User: The target is holo-[acyl-carrier-protein] synthase.

Target sequence: MIHGIGTDIVDIRRIQSAVDQFGDRFPARILGQNELTQYGLLSNSGKARFLAKRFSLKEAAAKALGTGFRNGVILKNFNLSHDELGKPLLRLSGKAREIAQANGVNESHVSLSDEKNYTVAYVIMTT

Starting nanobody binder, numbered sequentially along its chain: EVQLVESGGGLVQAGGSLRLSCVASGISVEFLILAWYRQPPGNERDWVATIYDDITEYADSVKGRFTVSRDNAKNTLYLQMNSLEPEDTATYYCWDQLRDIWGQGTLVTVSS

Predicted starting complex, target first:
Amino acid sequence: MIHGIGTDIVDIRRIQSAVDQFGDRFPARILGQNELTQYGLLSNSGKARFLAKRFSLKEAAAKALGTGFRNGVILKNFNLSHDELGKPLLRLSGKAREIAQANGVNESHVSLSDEKNYTVAYVIMTT
Amino acid sequence: EVQLVESGGGLVQAGGSLRLSCVASGISVEFLILAWYRQPPGNERDWVATIYDDITEYADSVKGRFTVSRDNAKNTLYLQMNSLEPEDTATYYCWDQLRDIWGQGTLVTVSS
């Protein structure tokens, strides 16, 4: 059964502007520790695209959960990884995991796509 | 989902003060990159101030006179405007930079 669906689209140029303006403070509020390590290894243009993908995914995930970023749910509660074939996998932690468990959510399905200046994420959470 | 609503505009004499409010719904202001812009009559929108985390930045024309702040408990962004000049007359907007969401604006008129 579908618990919720979320989508979000992000202009990578706004992310680039935020990185340029706020330096390392900006990714530090979005990314978890493992993601920050990966981020640190990227070129400047790669950093903005990486952030945009993660931001759009976490926004979409919060929408799919039904909470947005309220009641203790934060961007760091949503972590993207990939399997050996490159399939995106979403893991919840903290307050987001608690709410997902309380609502019987046992799987999250994610897909991302991007163009030159935009990235879009879709998240479906199932019970 | 995310909405921004400004208030607090009005008519004030030169040298006076006003505090504008921008109430956010759908997300906590603590995590937003929020800015104030203003649009003088017949002109383009001009950047006024930005707040992110504990970082604030100001346009040169308002430094020392305007202060941006937020109250996380009220989920509200503020712009304290002191020593107002007729050139500060504009519609003031708040903006969520990453989502490209604008409020509807609040009019400030400064009479000489």

All structures and shifts in binding here come from prediction, not measurement.

Does changing the binder with Ser28→Asp, Ile55→Pro and Arg99→Ser weaken its interaction with the target?

Expert: Yes, the predicted interaction is far weaker. In the starting binder, Ile55 in CDR2 rests against target Phe22 and Arg25, and Arg99 in CDR3 forms a salt bridge with target Glu59. Serine cannot keep that bridge and proline may distort the loop, but the variant has no reliable pose to inspect. The starting design remains the template for further changes.

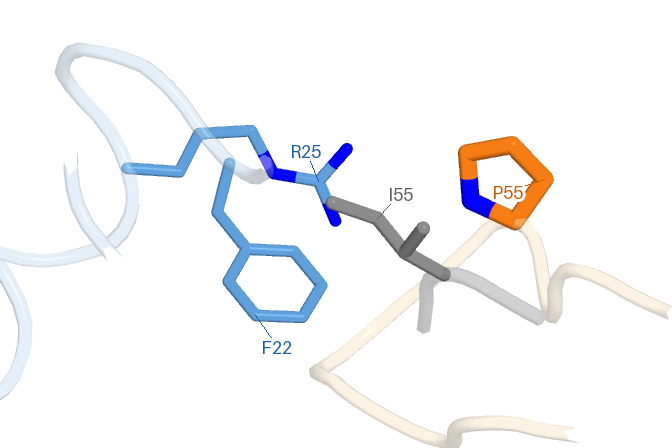
Ile55→Pro beside target Phe22 and Arg25, with the old side chain gray, the new one orange and target residues blue. Only one of the repeated predictions is pictured each time, with dashes for its possible hydrogen bonds; only those that persist from model to model count as bonds in the text.

User: Choose one label for Ile27→Leu, Tyr52→Arg and Asp54→Gln: beneficial, detrimental, or neutral.

Expert: Detrimental, and strongly so in the prediction, which finds no convincing complex. The template's Tyr52 lies against target Phe22, Phe26 and Arg29, while its Asp54 pairs with target Arg25. Adding a positive charge and removing a negative one near these arginines is plausibly unfavorable, though the changes cannot be separated.

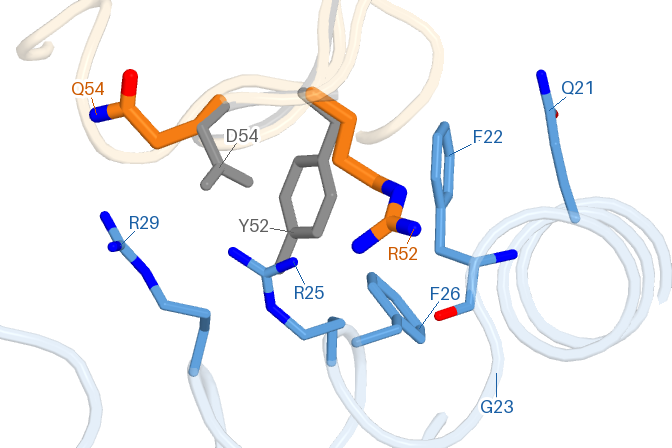
Tyr52→Arg and Asp54→Gln, laid onto the template's pose near target Phe22, Arg25, Phe26 and Arg29.

User: Tell me whether Tyr52→Trp affects how the binder binds the target.

Expert: It seems to: predicted binding improves. Tryptophan keeps this CDR2 position's contacts with target Phe22, Phe26 and Arg29 and also reaches Arg25. Its broader ring probably suits a patch offering both aromatic packing and cation–π interactions. Binder Ser28 also gains a hydrogen bond to target Phe69, backbone to backbone. This variant becomes the template.

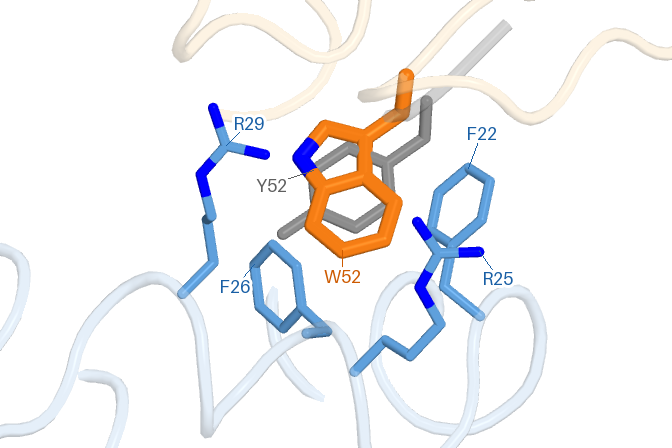
Tyr52→Trp with target Phe22, Arg25, Phe26 and Arg29.

User: Is the combination of Ile33→Arg, Asp53→Asn and Arg99→Pro deleterious to binding?

Expert: Yes, it is predicted to be highly deleterious, and the binder cannot be placed with confidence. Its Ile33 in CDR1 normally touches target Phe22 and Phe26, a greasy setting for a charge. The other changes remove the charges that link binder Asp53 to target Arg25 and Arg29, and binder Arg99 to target Glu59. Any of these could contribute.

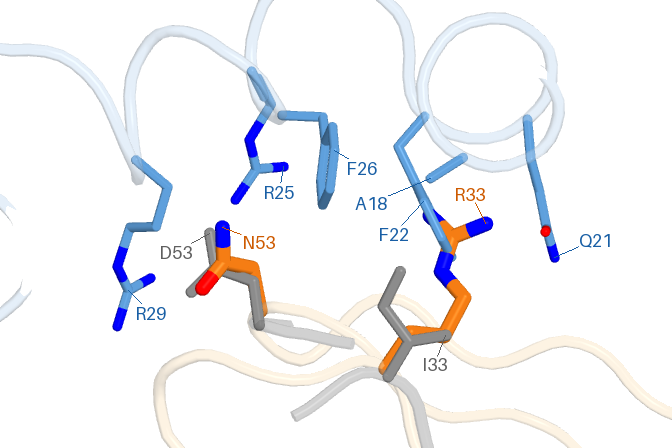
Ile33→Arg and Asp53→Asn, laid onto the template's pose near target Phe22, Arg25, Phe26 and Arg29.

User: What consequence do Ile27→Met, Ser28→Phe and Asp54→Asn have?

Expert: Modelled binding becomes weaker. Binder Phe28 settles against target Ala62, Gly68 and Phe69, but the backbone hydrogen bond at that position disappears. Binder positions 27, 54 and 55 also lose their hold on target Phe69, Arg25 and Phe22, respectively. The new packing apparently fails to cover those losses.

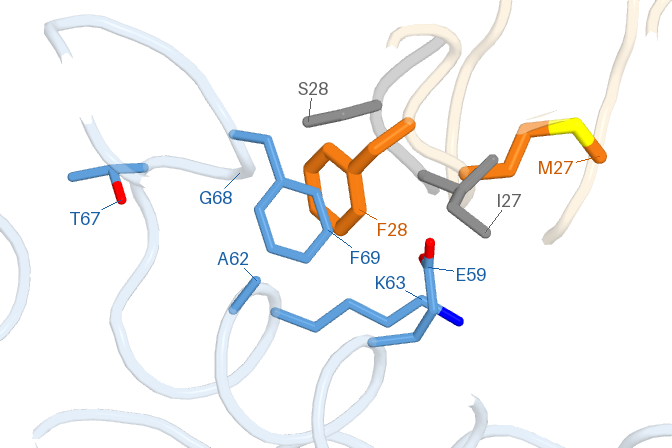
Ser28→Phe and Ile27→Met near target Ala62, Gly68 and Phe69, with the old binder laid onto the new pose.

User: Is Asp54→Leu an upgrade?

Expert: No, a predicted downgrade. Aspartate forms a salt bridge with target Arg25, whereas leucine only grazes it. Since this change comes alone, it suggests that the negative charge is useful here.

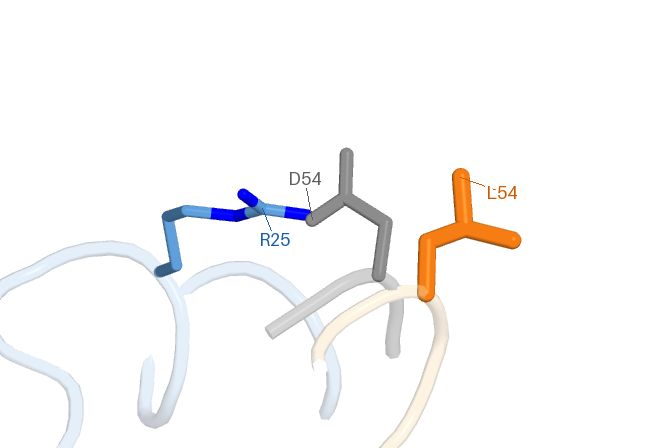
Asp54→Leu beside target Arg25.

User: Does Ile27→Tyr weaken the interaction?

Expert: No, the computed interaction is essentially unaffected. Tyrosine keeps isoleucine's contact with target Phe69 and adds packing and a hydrogen bond with target Glu59. The cost of stripping water from those polar groups may cancel the gain. The template keeps Ile27.

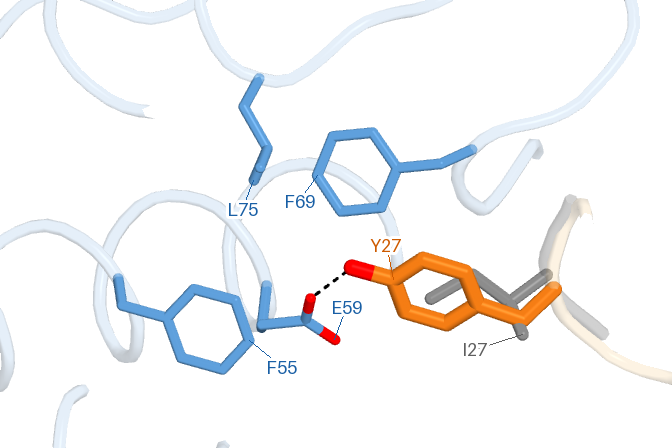
Ile27→Tyr with target Phe55, Glu59, Phe69 and Leu75.

User: Are Ser28→Ala, Arg99→Tyr and Asp100→Asn together beneficial, detrimental, or neutral?

Expert: Beneficial, according to the prediction. Binder position 99 trades its salt bridge with target Glu59 for a hydrogen bond to target Asp8 and packing against Asp8, Val10 and Phe55. Binder Asn100 still touches target Arg14, without the former salt bridge. Binder Ala28 leans on target Phe69 in place of the backbone hydrogen bond.

Elsewhere, binder Ile33 reaches target Ala18, while binder Ile27 and Leu98 let go of target Phe69 and Arg14, respectively. Better packing may outweigh the lost charge pairs, but no single change can take the credit. All three enter the template.

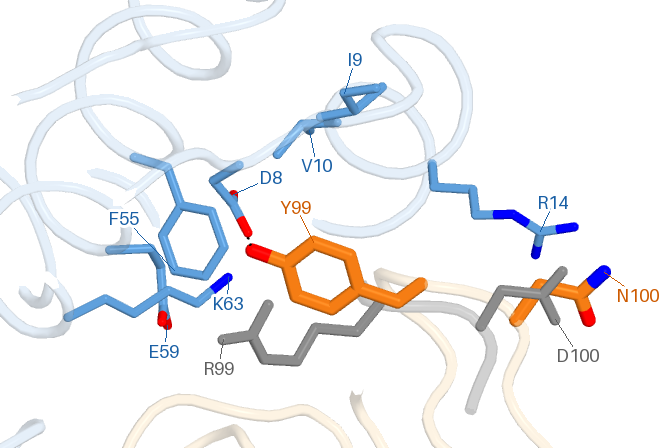
Arg99→Tyr and Asp100→Asn with target Asp8, Val10, Arg14, Phe55 and Glu59.

User: Tell me whether Phe31→Leu, Ile33→Gly and Asp54→Pro affect binding.

Expert: They seem to: predicted binding weakens sharply, and no dependable pose emerges. The template's Phe31 in CDR1 spans target Arg29, Phe69, Ile74 and Leu75, and its Ile33 covers target Ala18, Phe22 and Phe26. Shrinking both probably hollows out the interface, while proline gives up the salt bridge to target Arg25.

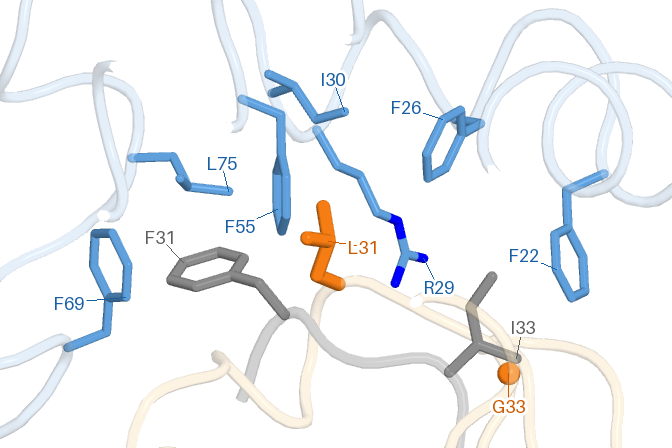
Phe31→Leu and Ile33→Gly with target Phe22, Phe26, Arg29, Phe69 and Leu75.

User: Is a variant with Ile27→Tyr, Trp52→Gly and Asp53→Tyr deleterious?

Expert: Yes, severely so in the prediction, which leaves its placement uncertain. Glycine removes the ring lying against target Phe22, Arg25, Phe26 and Arg29, and binder Tyr53 cannot form salt bridges with those arginines. Ile27→Tyr is neutral alone on an earlier template, so the CDR2 changes are the likelier cause.

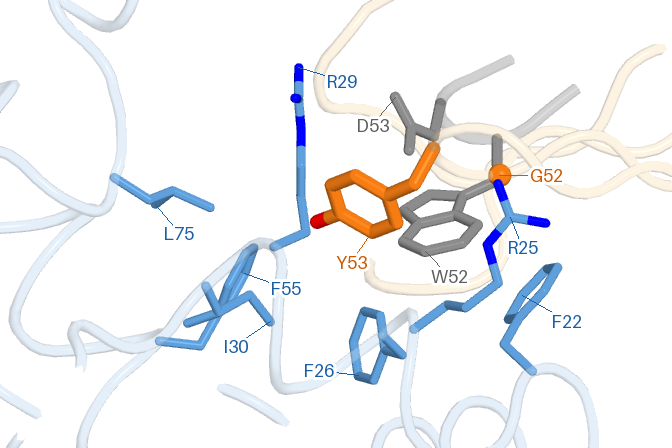
Trp52→Gly and Asp53→Tyr with target Phe22, Arg25, Phe26 and Arg29.

User: What happens to binding with Phe31→Val, Ile33→Thr and Trp95→Phe?

Expert: It is expected to become much weaker, with no trustworthy model of the complex. Binder Trp95 only brushes target Arg14, though it could matter to the nanobody's own structure. The more obvious suspects are the smaller valine and more polar threonine, which replace CDR1 side chains facing target Phe22, Phe26, Phe69 and Leu75.

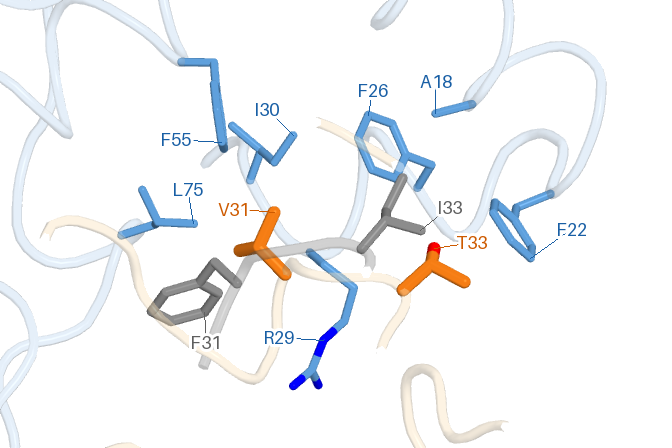
Phe31→Val and Ile33→Thr with target Ala18, Phe22, Phe26, Arg29 and Leu75.

User: Is Leu98→Ile an upgrade?

Expert: No, more of a sidegrade in predicted binding. Leucine at this CDR3 position touches target Phe26 and Phe55, while isoleucine keeps only Phe55. Binder Asp53 also stops pressing against target Arg29. Those losses seem to cost little, and the template stays as it is.

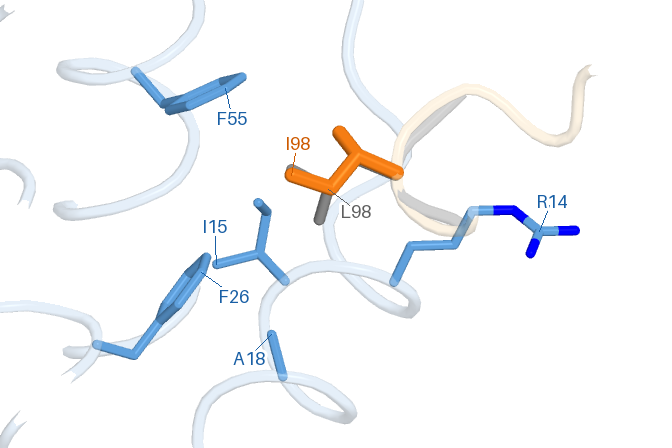
Leu98→Ile with target Ile15, Phe26 and Phe55.

User: Do Phe31→Leu, Trp52→Phe and Leu98→Phe weaken the interaction?

Expert: Yes, they greatly weaken the modelled interaction. Binder Leu31 keeps target Phe69 and Leu75 but loses Arg29 and Ile74. Binder Phe52 has the same partners as tryptophan, and binder Phe98 adds target Ile15. Hydrogen bonds rearrange nearby, binder Glu30 loses its salt bridge with target Arg29, and binder Ala28 leaves target Phe69. The smaller side chains at 31 and 52 may fill the interface less well, even where their partners persist.

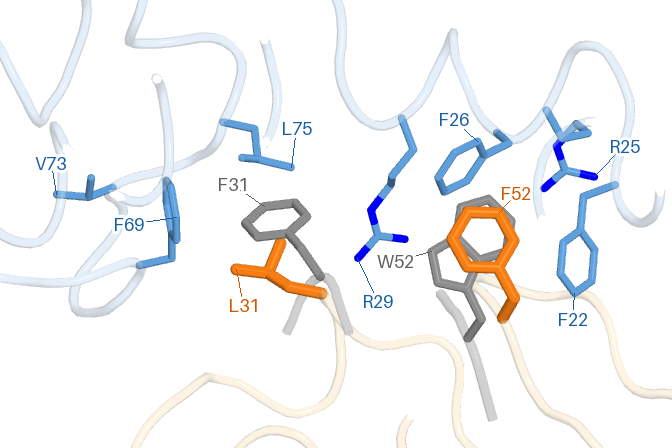
Trp52→Phe and Phe31→Leu with target Phe22, Phe26, Arg29, Phe69 and Leu75.

User: Which label fits Leu32→Ser, Glu57→Thr and Leu98→Ile: beneficial, detrimental, or neutral?

Expert: Beneficial, as computed. Binder position 32 has no stable target contact before or after, and Thr57 drops a hydrogen bond to target Gln21. Binder Ile98 keeps target Phe55 and exchanges Phe26 for Ile15, while binder Tyr99 loses target Val10.

New backbone hydrogen bonds join binder Glu30 to target Arg29 and binder framework residue Ala73 to target Arg70, although the binder's own Arg70 approaches the like charge of target Arg29. These contacts do not clearly explain the gain, and Leu98→Ile alone is neutral, so a subtle shift in seating is only a guess. The template takes all three changes.

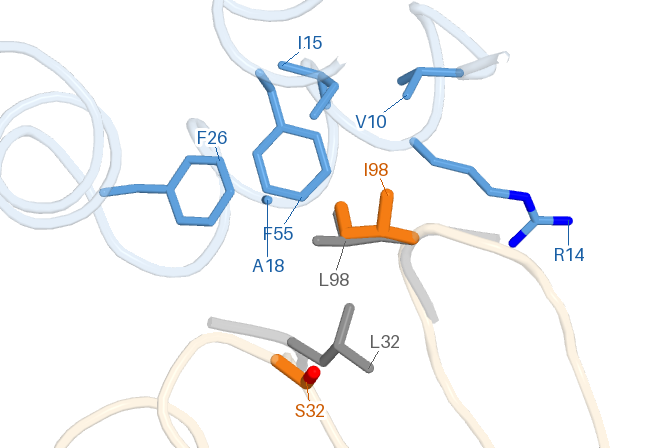
Leu98→Ile and Leu32→Ser with target Ile15, Phe26 and Phe55.

User: Tell me whether Ala28→Ser, Tyr99→Arg and Asn100→Asp make a difference.

Expert: They seem to: binding is predicted to weaken. These restore the starting residues, with binder Arg99 forming salt bridges to target Asp8 and Glu59, and binder Asp100 to target Arg14. However, tyrosine's packing against target Asp8 and Phe55 disappears, binder Ser28 scarcely reaches target Phe69, and binder Ala73 loses its hydrogen bond. Again, packing appears more valuable than salt bridges in this region.

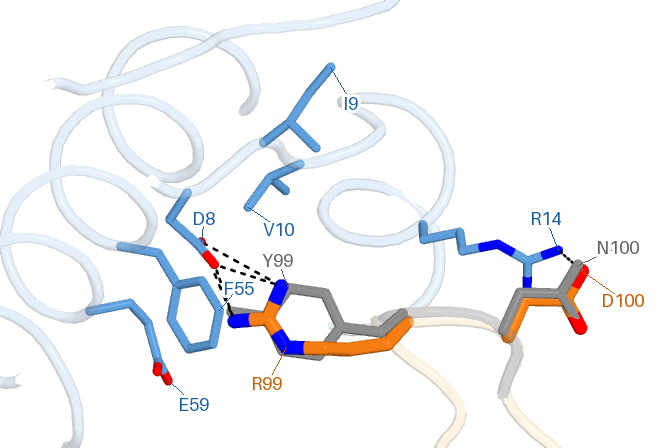
Tyr99→Arg and Asn100→Asp with target Asp8, Arg14, Phe55 and Glu59.

User: Are Phe31→Leu, Trp52→Leu and Ile55→Trp deleterious?

Expert: Yes, the predicted loss is large. Binder Leu31 retains only target Phe69, and binder Leu52 only target Phe22, while the tryptophan finds no partners beyond isoleucine's. Binder Asp53 loses its bridge to target Arg25, and the framework releases target Arg70. Some new packing by binder Thr50 and Ile98 apparently cannot replace what the lost rings provide.

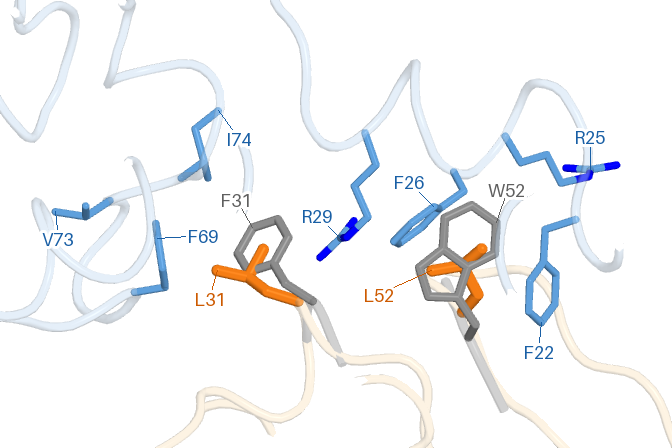
Phe31→Leu and Trp52→Leu with target Phe22, Arg25, Phe26, Arg29 and Phe69.

User: What consequence does Ala28→Met have?

Expert: Computed binding becomes weaker. Methionine keeps target Phe69 and reaches target Arg70, but binder Ala73 and Asn75 lose their contacts with that arginine, and binder Phe31 loses target Leu75. The longer side chain may gain its contact by displacing more useful ones.

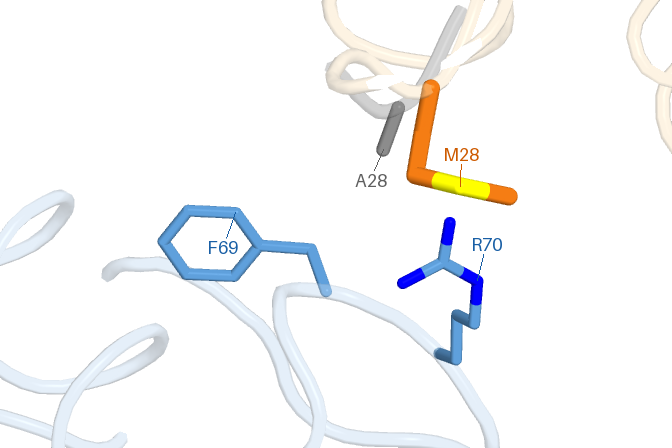
Ala28→Met beside target Phe69 and Arg70.

User: Is Ile55→Asn an upgrade?

Expert: No, it is modelled as a downgrade. Isoleucine touches target Phe22 and Arg25, whereas asparagine keeps only Phe22, and binder Ala73 loses its hydrogen bond to target Arg70. A nonpolar side chain probably better suits the phenyl ring and the arginine's hydrocarbon stem.

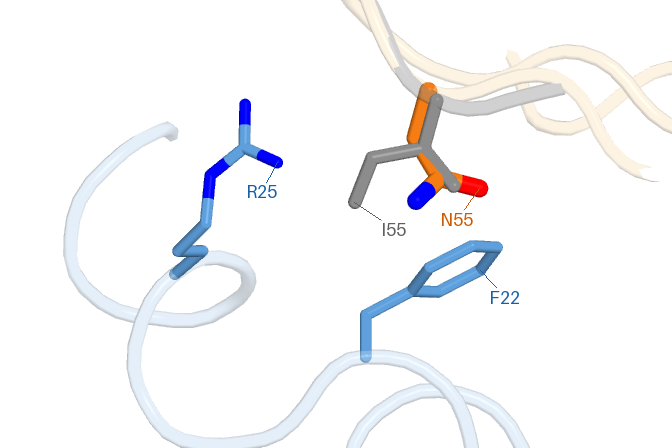
Ile55→Asn beside target Phe22 and Arg25.

User: Do Ser32→Asp, Trp52→Tyr and Tyr99→Arg weaken the interaction?

Expert: Yes, by a wide predicted margin. Binder Asp32 makes no lasting contact, and Tyr52 keeps tryptophan's partners while adding a hydrogen bond to the backbone of target Arg25. Binder Arg99 keeps target Phe55 but trades Asp8 for a salt bridge to Glu59. Although binder Ile98 gains packing, binder Phe31 loses target Phe69 and Leu75, and binder Glu30 loses its bridge to target Arg29. CDR1 may be unseated, but which change is responsible is unclear.

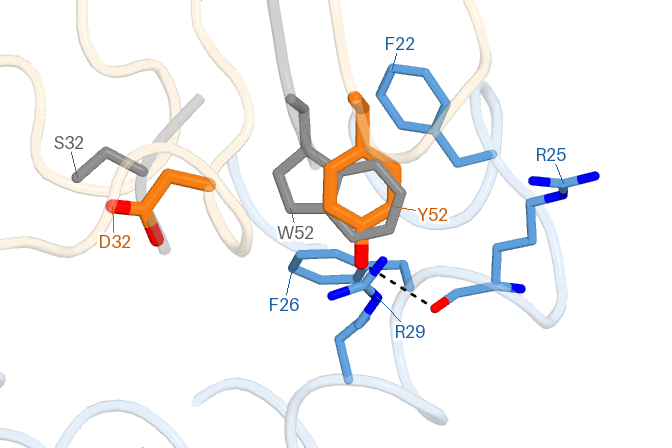
Trp52→Tyr and Ser32→Asp with target Phe22, Arg25, Phe26 and Arg29.

User: Which design is best overall?

Expert: The template carrying Ser28→Ala, Leu32→Ser, Tyr52→Trp, Glu57→Thr, Leu98→Ile, Arg99→Tyr and Asp100→Asn. It is predicted to bind far better than the start, with a confidently modelled interface.

Its sequence: EVQLVESGGGLVQAGGSLRLSCVASGIAVEFSILAWYRQPPGNERDWVATIWDDITTYADSVKGRFTVSRDNAKNTLYLQMNSLEPEDTATYYCWDQIYNIWGQGTLVTVSS

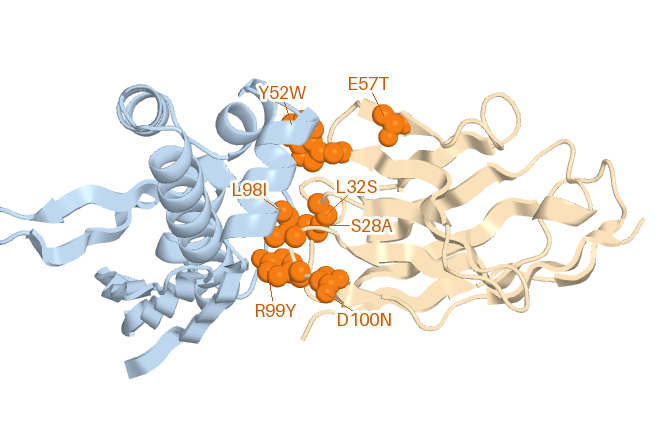
The whole final complex, with the target pale blue, the binder pale orange and side chains that differ from the start as orange spheres.

User: What does this target want from a binder?

Expert: The predictions favor broad nonpolar coverage of the target's helical patch at Phe22, Arg25, Phe26 and Arg29, with acids alongside. On the binder, that means tryptophan at 52, isoleucines at 33 and 55, and aspartates at 53 and 54. Binder Phe31 extends the coverage to target Phe69, Ile74 and Leu75. Single changes support the choices at 52, 54 and 55, while those at 31, 33 and 53 rest on combined variants.

In CDR3, the predictions accept leucine or isoleucine at 98 against target Phe55. They favor binder Tyr99, facing target Asp8 and Phe55, as a set with Asn100 against target Arg14 and a small Ala28 against target Phe69.

They argue against shrinking the binder's rings at 31 and 52, putting polar residues at 33 or 55, adding bulk at 28, removing the acids at 53 and 54, and giving up CDR3 packing for extra salt bridges.